# Designing a minibinder against a DUF1828 protein

The target is a DUF1828 domain-containing protein from the Terrabacteria group.

Target sequence: MTIINLMQAYELDKLSKLDFTDGEILHTLQTGDVSVWQEKVPNYEFSETMALYQEGEQIFIDALHGNYSIKYVTLPGIKRLLYIRFQLEEGKDYQLLETGIQHLTCDEEVIAKLQHMLSTNWSLAKQVDGTYSIFVK

Starting binder sequence: MSSEEFIRALAEGKVSLEELEEFLRELRESRGGAASISEAAYPLVPKAPYDDESQDEIVALLQRYGVNPAFIDDFLFQQLVKAYGVWKRRQQ

Predicted complex (target, then binder):
Amino acid sequence: MTIINLMQAYELDKLSKLDFTDGEILHTLQTGDVSVWQEKVPNYEFSETMALYQEGEQIFIDALHGNYSIKYVTLPGIKRLLYIRFQLEEGKDYQLLETGIQHLTCDEEVIAKLQHMLSTNWSLAKQVDGTYSIFVK
Amino acid sequence: MSSEEFIRALAEGKVSLEELEEFLRELRESRGGAASISEAAYPLVPKAPYDDESQDEIVALLQRYGVNPAFIDDFLFQQLVKAYGVWKRRQQ
């Protein structure tokens, strides 16, 4: 599982929201000109995305689809990750607390991905009621 | 000073170590999200790399001053790491 930095995660999150196929994304990276993405997300440089692609194409594709771990993710970052990649919403699918997340309700496949994606300072634990919590260890 | 103004000053080498430490200490007092950076202001430190060593050092400094890095505004954290990396290289 590739470990990425927070900046790479955010660029990939933005990129994953654009309506491009994997092939279109790879083509843009191969040209070295990300202007087509910047027309949609004008304040993003995508330089950390390019750096990840240069480590390896399969590593990049895996990370694009969420197969990564973030070295340091913050609570606002977890909220953004849940919304962008998993369409999980505060107040609907979980409760946001000052110090973490509780009553997270989602498919076990999402939980399995979150276990890999969150930095090691976060604990994802199943509660007695069957929901999940995310708190700092 | 605003977090945006501080980040720019840090990247421009206009911030002393003591001023950086004071900014980090003030983050503890602004818990609950008052210290933040808008996504619209992004990027504050264009073309600067995001490097693991700078990230680790910022995390360590935050912890030293009683600020849990897990709860910091995410765009503030990102830009602080970049600006610190630039600042650190200017000191060499």
């Amino acid at each position: 599982m590739t470990i990425i930095n927070l900046m790479q995660a955010y660029e990939l999150d933005k990129l994953s929201k654009l309506d491009f196929t994997d092939g279109e994304i790879l083509h843009t990276l191969q040209t070295g000109d990300v202007s087509v993405w910047q027309e949609k997300v004008p304040n993003y440089e995508f330089s950390e995305t390019m750096a990840l692609y240069q480590e390896g194409e399969q590593i990049f594709i895996d990370a694009l689809h969420g197969n990564y771990s973030i070295k340091y993710v913050t609570l606002p970052g977890i909220k953004r990750l849940l919304y962008i990649r998993f369409q999980l919403e505060e107040g609907k699918d979980y409760q946001l607390l000052e110090t973490g997340i509780q009553h997270l309700t989602c498919d076990e496949e999402v939980i399995a991905k979150l276990q890999h994606m969150l930095s090691t300072n976060w604990s994802l634990a199943k509660q007695v009621d069957g929901t999940y919590s995310i708190f700092v260890k | 000073m605003s977090s945006e103004e501080f980040i720019r000053a840090l990247a421009e080498g206009k911030v002393s170590l003591e001023e950086l430490e004071e900014f980090l200490r003030e983050l503890r007092e602004s818990r609950g999200g008052a210290a933040s950076i808008s996504e619209a202001a992004y990027p504050l430190v264009p073309k600067a790399p995001y490097d693991d060593e700078s990230q680790d050092e910022i995390v360590a400094l935050l912890q030293r001053y009683g600020v849990n890095p897990a709860f910091i505004d995410d765009f503030l954290f990102q830009q602080l790491v970049k600006a610190y990396g630039v600042w650190k290289r200017r000191q060499q």

All structures and binding outcomes here reflect a prediction model's view of each variant's interface, not measurements.

## The rim and the binder's fourth helix

Q: The binder's Arg31, in a loop, only grazes the target's Glu98. What does Arg31→Ile do?

A: The variant comes out behind the starting design in the prediction. Ile31 finds no lasting partner, and the binder's Ile72 loses a backbone hydrogen bond while its Ala70 gains one. These shifts do not clearly explain the result.

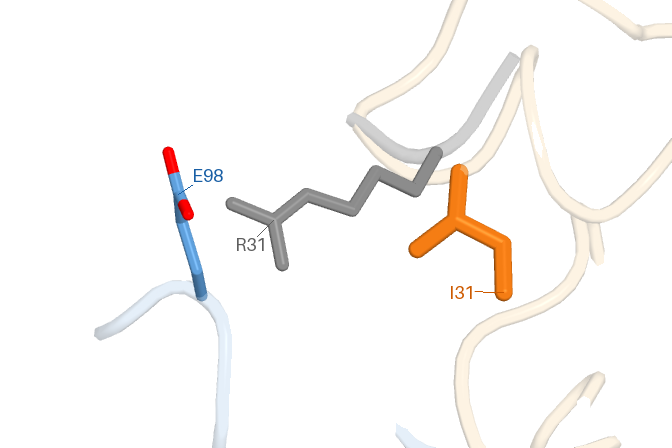
Arg31→Ile near the target's Glu98, with the old side chain gray, the new one orange and target residues blue. Here and below, any dashes link polar atoms that lie close in one sampled model; the text goes by what most predictions agree on, which may be fewer bonds.

Q: Asp74, in the binder's fourth helix, forms a salt bridge with the target's Arg80, hydrogen-bonds to its Tyr10 and rests against Tyr10, Pro76 and Gly77. How does Asp74→Val fare?

A: It is predicted to diminish binding sharply. Valine still touches Pro76 and Gly77, but its hydrocarbon side chain offers neither charge nor hydrogen bonding, which this site probably needs.

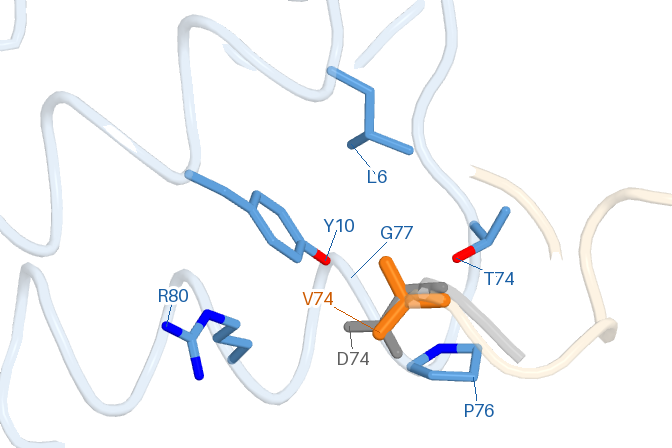
Asp74→Val with the target's Tyr10, Pro76, Gly77 and Arg80.

Q: Further along that helix, the binder's Phe77 lies against the target's Tyr72. What about Phe77→Gln?

A: The change is predicted to be roughly neutral, and the starting design stays. Gln77 leans on the target's Leu6 instead, and neighboring contacts rearrange. The ring seems dispensable here.

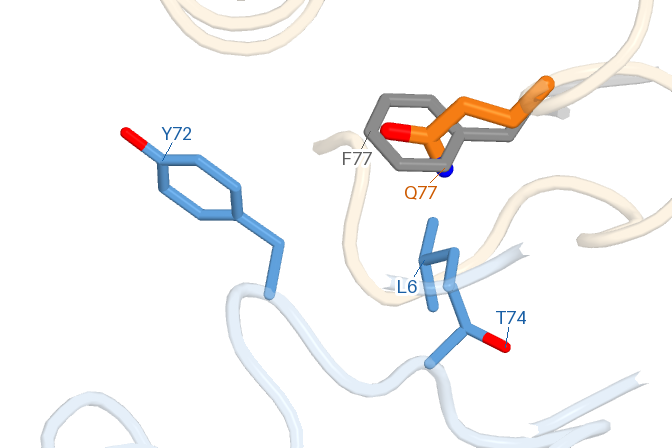
Phe77→Gln with the target's Leu6, Tyr72 and Thr74.

Q: The binder's Asp74 engages the target's Tyr10 and Arg80. What happens with Asp74→Asn, similar in shape but uncharged?

A: The variant is much less likely to bind, by the model. Asparagine hydrogen-bonds to the target's Tyr10 and Thr74 and to the backbone of Pro76 and Gly77. Yet the salt bridge is gone, and the binder's Phe75 also leaves Arg80. The negative charge appears to matter more than extra hydrogen bonds.

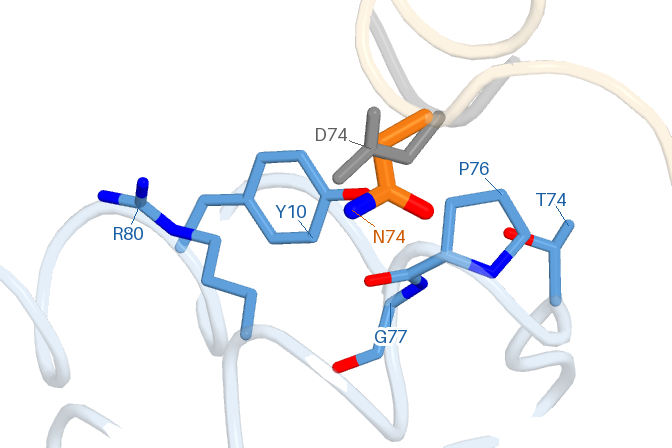
Asp74→Asn with the target's Tyr10, Thr74, Pro76, Gly77 and Arg80.

## The binder's loops and neighboring helices

Q: The backbones of the binder's Lys47 and Ile72 hydrogen-bond to the target's Glu45 and Thr74, respectively. Its Gln79 brushes the target's Met7, and its Lys82 pairs with Glu45. What comes of combining Lys47→Gly, Ile72→Arg, Gln79→Trp and Lys82→Gln?

A: The set underperforms badly in silico. Gly47 keeps the backbone bond, but Arg72 and Gln82 hardly reach the target, and Trp79 has no stable partner. Removing positive charges near Glu45 may contribute, though no change can be singled out.

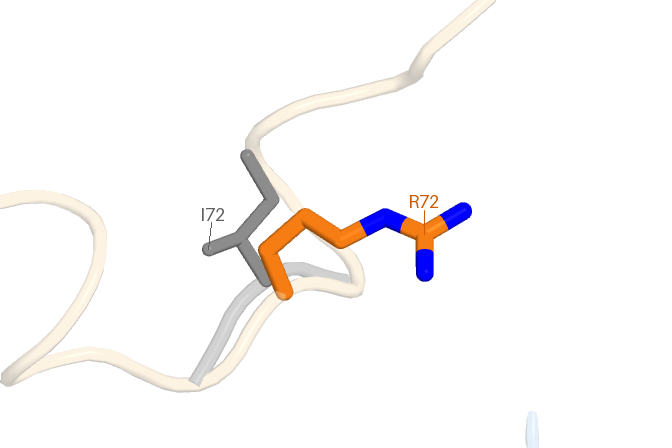
Ile72→Arg, with no target residue near enough to draw.

Q: The binder's Glu39 bonds with the target's Lys14, Asn43 and Tyr44, and its Tyr50 contacts Asn5, Met7 and Glu48. Its Ala70 meets the target's Leu75 and Trp122, while Phe71 nestles among Leu75, Thr99 and Val136. How do Glu39→Asp, Tyr50→Phe, Ala70→Arg and Phe71→Tyr fare together?

A: They are predicted to be strongly deleterious. The model cannot place the binder reliably, so there are no new contacts to read. A shortened acid or a bulky charge beside Trp122 could be responsible, but neither is isolated.

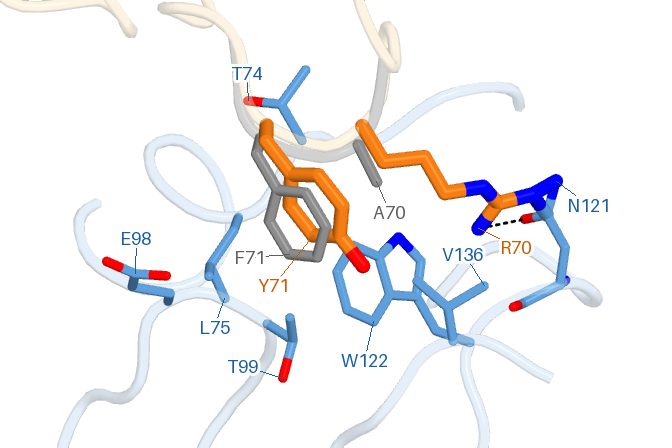
Ala70→Arg and Phe71→Tyr with the target's Leu75, Thr99, Trp122 and Val136.

Q: The binder's loop residue Lys47 holds the target's Glu45 through a backbone hydrogen bond. What does Lys47→Phe do alone?

A: It is predicted to boost binding, and the variant becomes the best design so far. Phe47 keeps the backbone bond and lays its ring against Glu45. Lysine formed no salt bridge here, so trading its charge for packing surface plausibly helps.

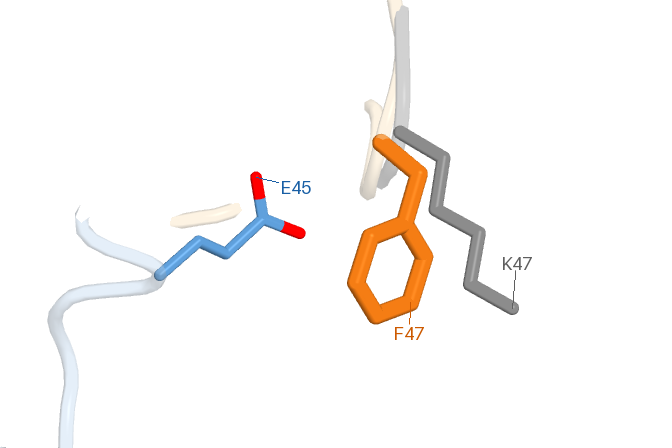
Lys47→Phe beside the target's Glu45.

Q: In this design, Gln79 in the binder's fourth helix has no consistent target contact. What follows from Gln79→Phe?

A: The variant comes out ahead in the prediction, so Phe79 is carried forward with Phe47. Its ring settles on the target's Met7, whose nonpolar side chain suits an aromatic partner. The binder's Tyr42 also gains a hydrogen bond to the target's Glu11, while Phe47 lets go of Glu45, so the new packing may be only part of the reason.

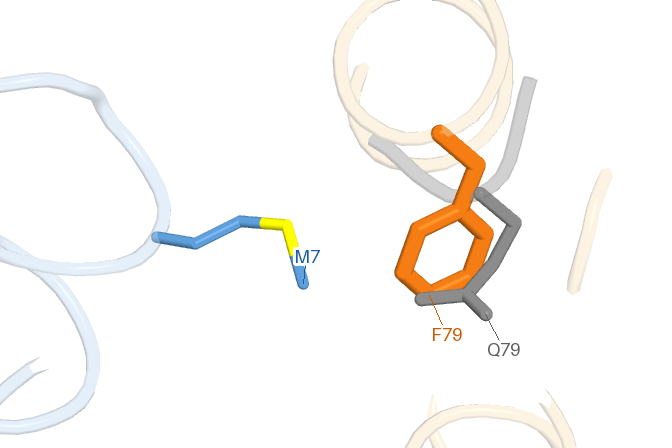
Gln79→Phe beside the target's Met7.

## Around the target's Tyr72, Met7 and Trp122

Q: The binder's Val59, Pro69 and Phe77 all touch the target's Tyr72, and its Phe75 lies against Tyr10 and Arg80. What is the effect of Val59→Ala, Pro69→Ile, Phe75→Leu and Phe77→Tyr?

A: This variant falls far behind the best design so far in the prediction. Packing on Tyr72 survives, but Leu75 of the binder contacts the target's Met7 instead of Tyr10 and Arg80. The binder's Glu39 also loses its salt bridge with Lys14. Either loss might matter.

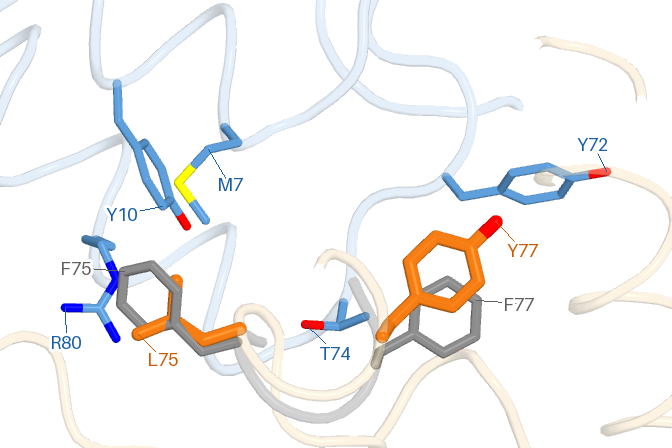
Phe75→Leu and Phe77→Tyr with the target's Met7, Tyr10, Tyr72 and Arg80.

Q: The binder's Tyr50 now touches the target's Asn5 and Lys71, Asp74 pairs with Arg80, Phe77 meets Tyr72 and Thr74, and Phe79 covers Met7. What happens with Tyr50→Trp, Asp74→His, Phe77→Ile and Phe79→Leu?

A: Predicted binding drops steeply, and no trustworthy arrangement of the complex emerges. Given the earlier trials at Asp74, losing its charge is a likely contributor, though the other changes may share the blame.

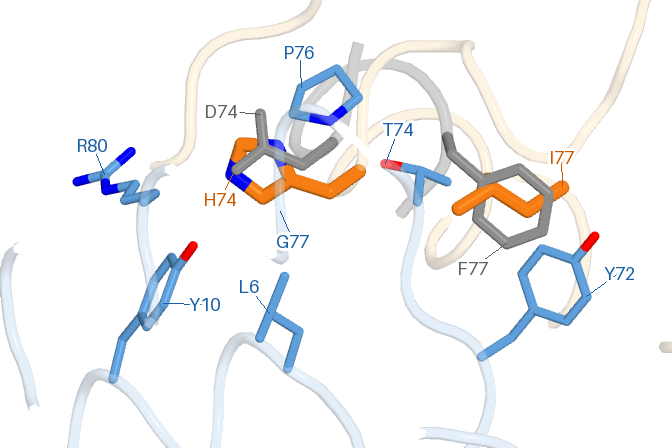
Asp74→His and Phe77→Ile with the target's Tyr10, Tyr72 and Arg80.

Q: The binder's Pro69 rests on the target's Tyr72, and its Ala70 touches Trp122 while making backbone hydrogen bonds to Tyr72 and Leu75. Its Tyr50 meets the target's Asn5 and Lys71, and Phe79 meets Met7. What of Tyr50→Arg, Pro69→Leu, Ala70→Gly and Phe79→Trp?

A: The combination underperforms in silico. Arg50 finds a salt bridge with the target's Glu55, Trp79 stays on Met7, and Leu69 takes over the backbone bond to Leu75. However, Gly70 only skims the surface, and the binder's Phe71 leaves the target's Leu75 and Thr99. A shifted, looser loop may be the cost.

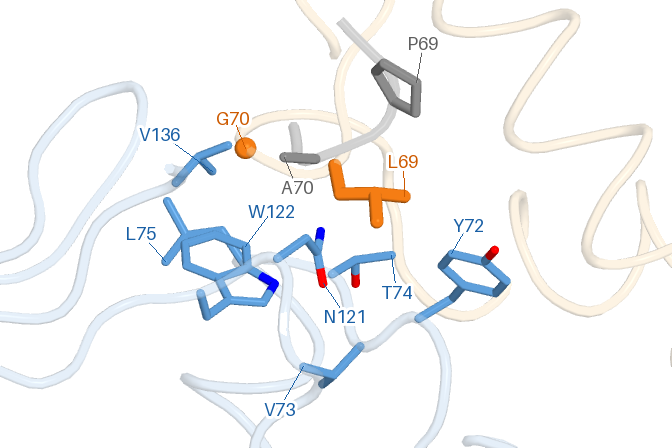
Ala70→Gly and Pro69→Leu with the target's Tyr72, Leu75 and Trp122.

## Facing the target's Leu6 and Met7

Q: Gln78, in the binder's fourth helix, sits against the target's Leu6 and Met7 and hydrogen-bonds to the Leu6 backbone. How does Gln78→Thr fare?

A: By the model, the variant is far less likely to bind. The shorter threonine reaches only Met7, and the binder's Glu39 loses its salt bridge with the target's Lys14. Losing hold of Leu6 may be the problem in this setting.

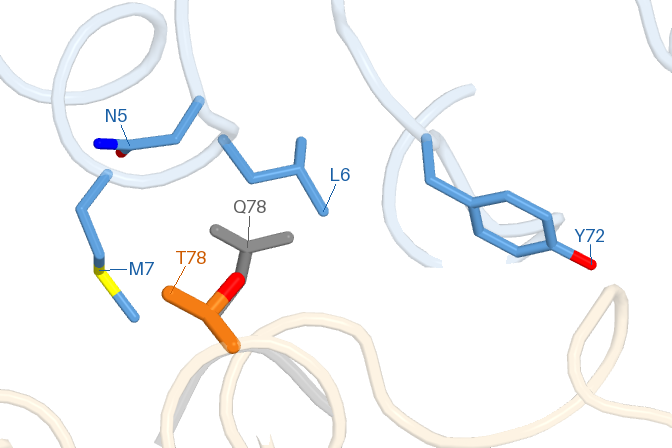
Gln78→Thr with the target's Leu6 and Met7.

Q: The binder's Ile72 makes a backbone hydrogen bond to the target's Thr74, Gln78 contacts Leu6 and Met7, Phe79 covers Met7, and Lys82 now pairs with Glu48. What do Ile72→Leu, Gln78→Thr, Phe79→Gln and Lys82→Arg do together?

A: They outperform the best design so far in silico, and all are carried forward, restoring the original Gln79. Leu72 keeps the backbone bond, Thr78 now reaches Leu6 as well as Met7, and Gln79 just brushes Met7. Arg82 forms a salt bridge with the target's Glu45, which the binder's Phe47 also regains.

No single change earns the credit. Thr78 was unfavorable alone and Phe79 had been favorable, so their predicted effects seem to depend on their neighbors.

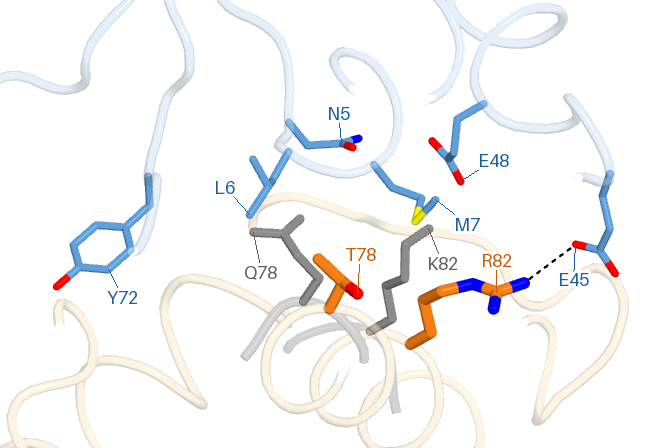
Gln78→Thr and Lys82→Arg with the target's Leu6, Met7, Glu45 and Glu48.

## The target's charged patches

Q: The binder's Glu39 now pairs with the target's Lys14 and Arg80, and its Ala48 grazes Glu48. Its Ala70 sits against the target's Trp122, and Phe75 against Met7, Tyr10 and Arg80. What follows from Glu39→Asp, Ala48→Pro, Ala70→Ile and Phe75→Glu?

A: The set is predicted to be highly deleterious, leaving the binder's placement uncertain. As in the earlier trial with Glu39→Asp, position 70 is enlarged too, so short reach and crowding remain inseparable possibilities. Putting a charge beside Met7 could also hurt.

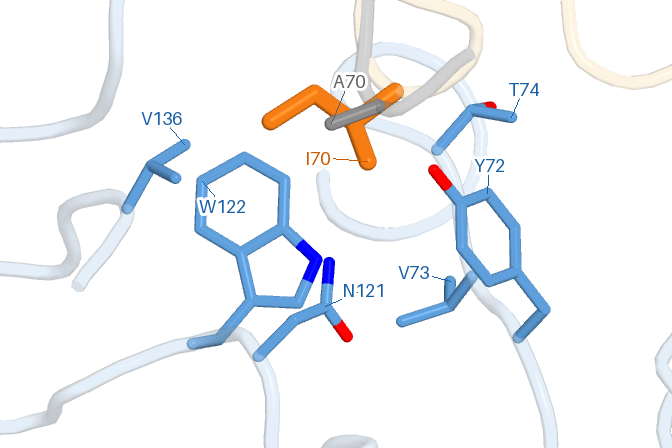
Ala70→Ile with the target's Tyr72, Thr74 and Trp122.

Q: The binder's Glu39 bridges the target's Lys14 and Arg80, and its Tyr42 hydrogen-bonds to Glu11 and lies along Met7, Asn43 and Tyr44. Its Pro43 and Arg82 both meet the target's Glu45. How do Glu39→Leu, Tyr42→Trp, Pro43→Lys and Arg82→Glu fare?

A: They come out far behind in the prediction. Lys43 still touches Glu45, but Leu39 cannot form salt bridges, Trp42 keeps only Met7, and Glu82 sits near the target's similarly charged Glu48. Spoiled charge matching is a reasonable inference, with individual contributions unknown.

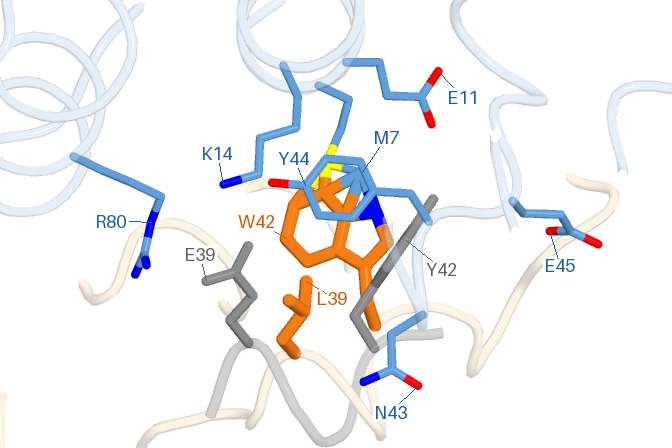
Tyr42→Trp and Glu39→Leu with the target's Met7, Glu11, Lys14, Tyr44 and Arg80.

Q: The binder's Asp74 still engages the target's Tyr10, Pro76, Gly77 and Arg80. What does Asp74→Thr do?

A: It is predicted to diminish binding and is not kept. The new hydroxyl-bearing residue hydrogen-bonds to the target's Tyr10 and Thr74, but the Arg80 salt bridge disappears, and the binder's Phe75 leaves Met7 and Arg80. As with asparagine, hydrogen bonds apparently cannot replace the charge.

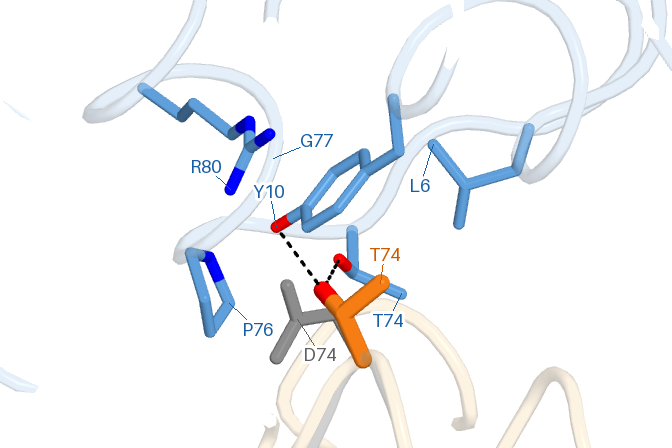
Asp74→Thr with the target's Leu6, Tyr10, Thr74 and Arg80.

## What the target wants

The best design overall carries Lys47→Phe, Ile72→Leu, Gln78→Thr and Lys82→Arg. By the model, it is far more likely to bind than the starting design, and its interface is confidently predicted.

Final binder sequence: MSSEEFIRALAEGKVSLEELEEFLRELRESRGGAASISEAAYPLVPFAPYDDESQDEIVALLQRYGVNPAFLDDFLFTQLVRAYGVWKRRQQ

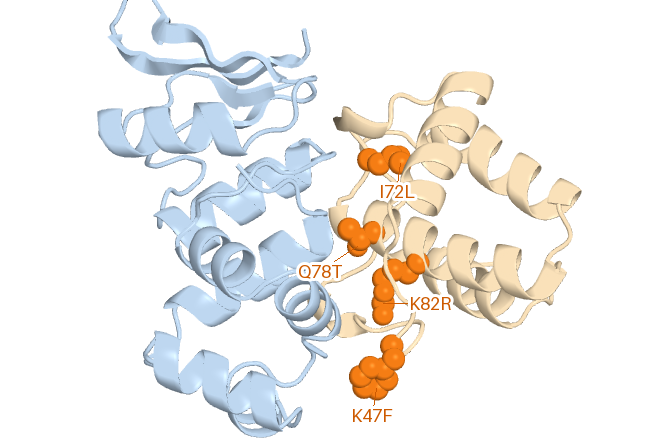
The final complex, with the target pale blue, the binder pale orange and side chains that differ from the start as orange spheres.

The predictions most clearly favor aspartate at binder position 74, facing the target's Arg80 and Tyr10. A single change also supports phenylalanine at binder position 47, beside the target's Glu45.

With less certainty, since the evidence comes from combined changes, they favor Glu39 reaching the target's Lys14 and Arg80, and a positive residue at binder position 82 near Glu45 and Glu48. They likewise favor the binder's small Ala70 beside the target's Trp122, and aromatic rings at binder positions 42, 71 and 75: tyrosine by the target's Glu11, and phenylalanines by Val136 and Tyr10, respectively.

Binder position 77 tolerates glutamine, while the choices at 78 and 79 depend on context, with contact to the target's Leu6 and Met7 apparently useful. Above all, the predictions argue against removing the charge at binder position 74. More tentatively, they discourage crowding position 70 or placing an acid beside the target's glutamates.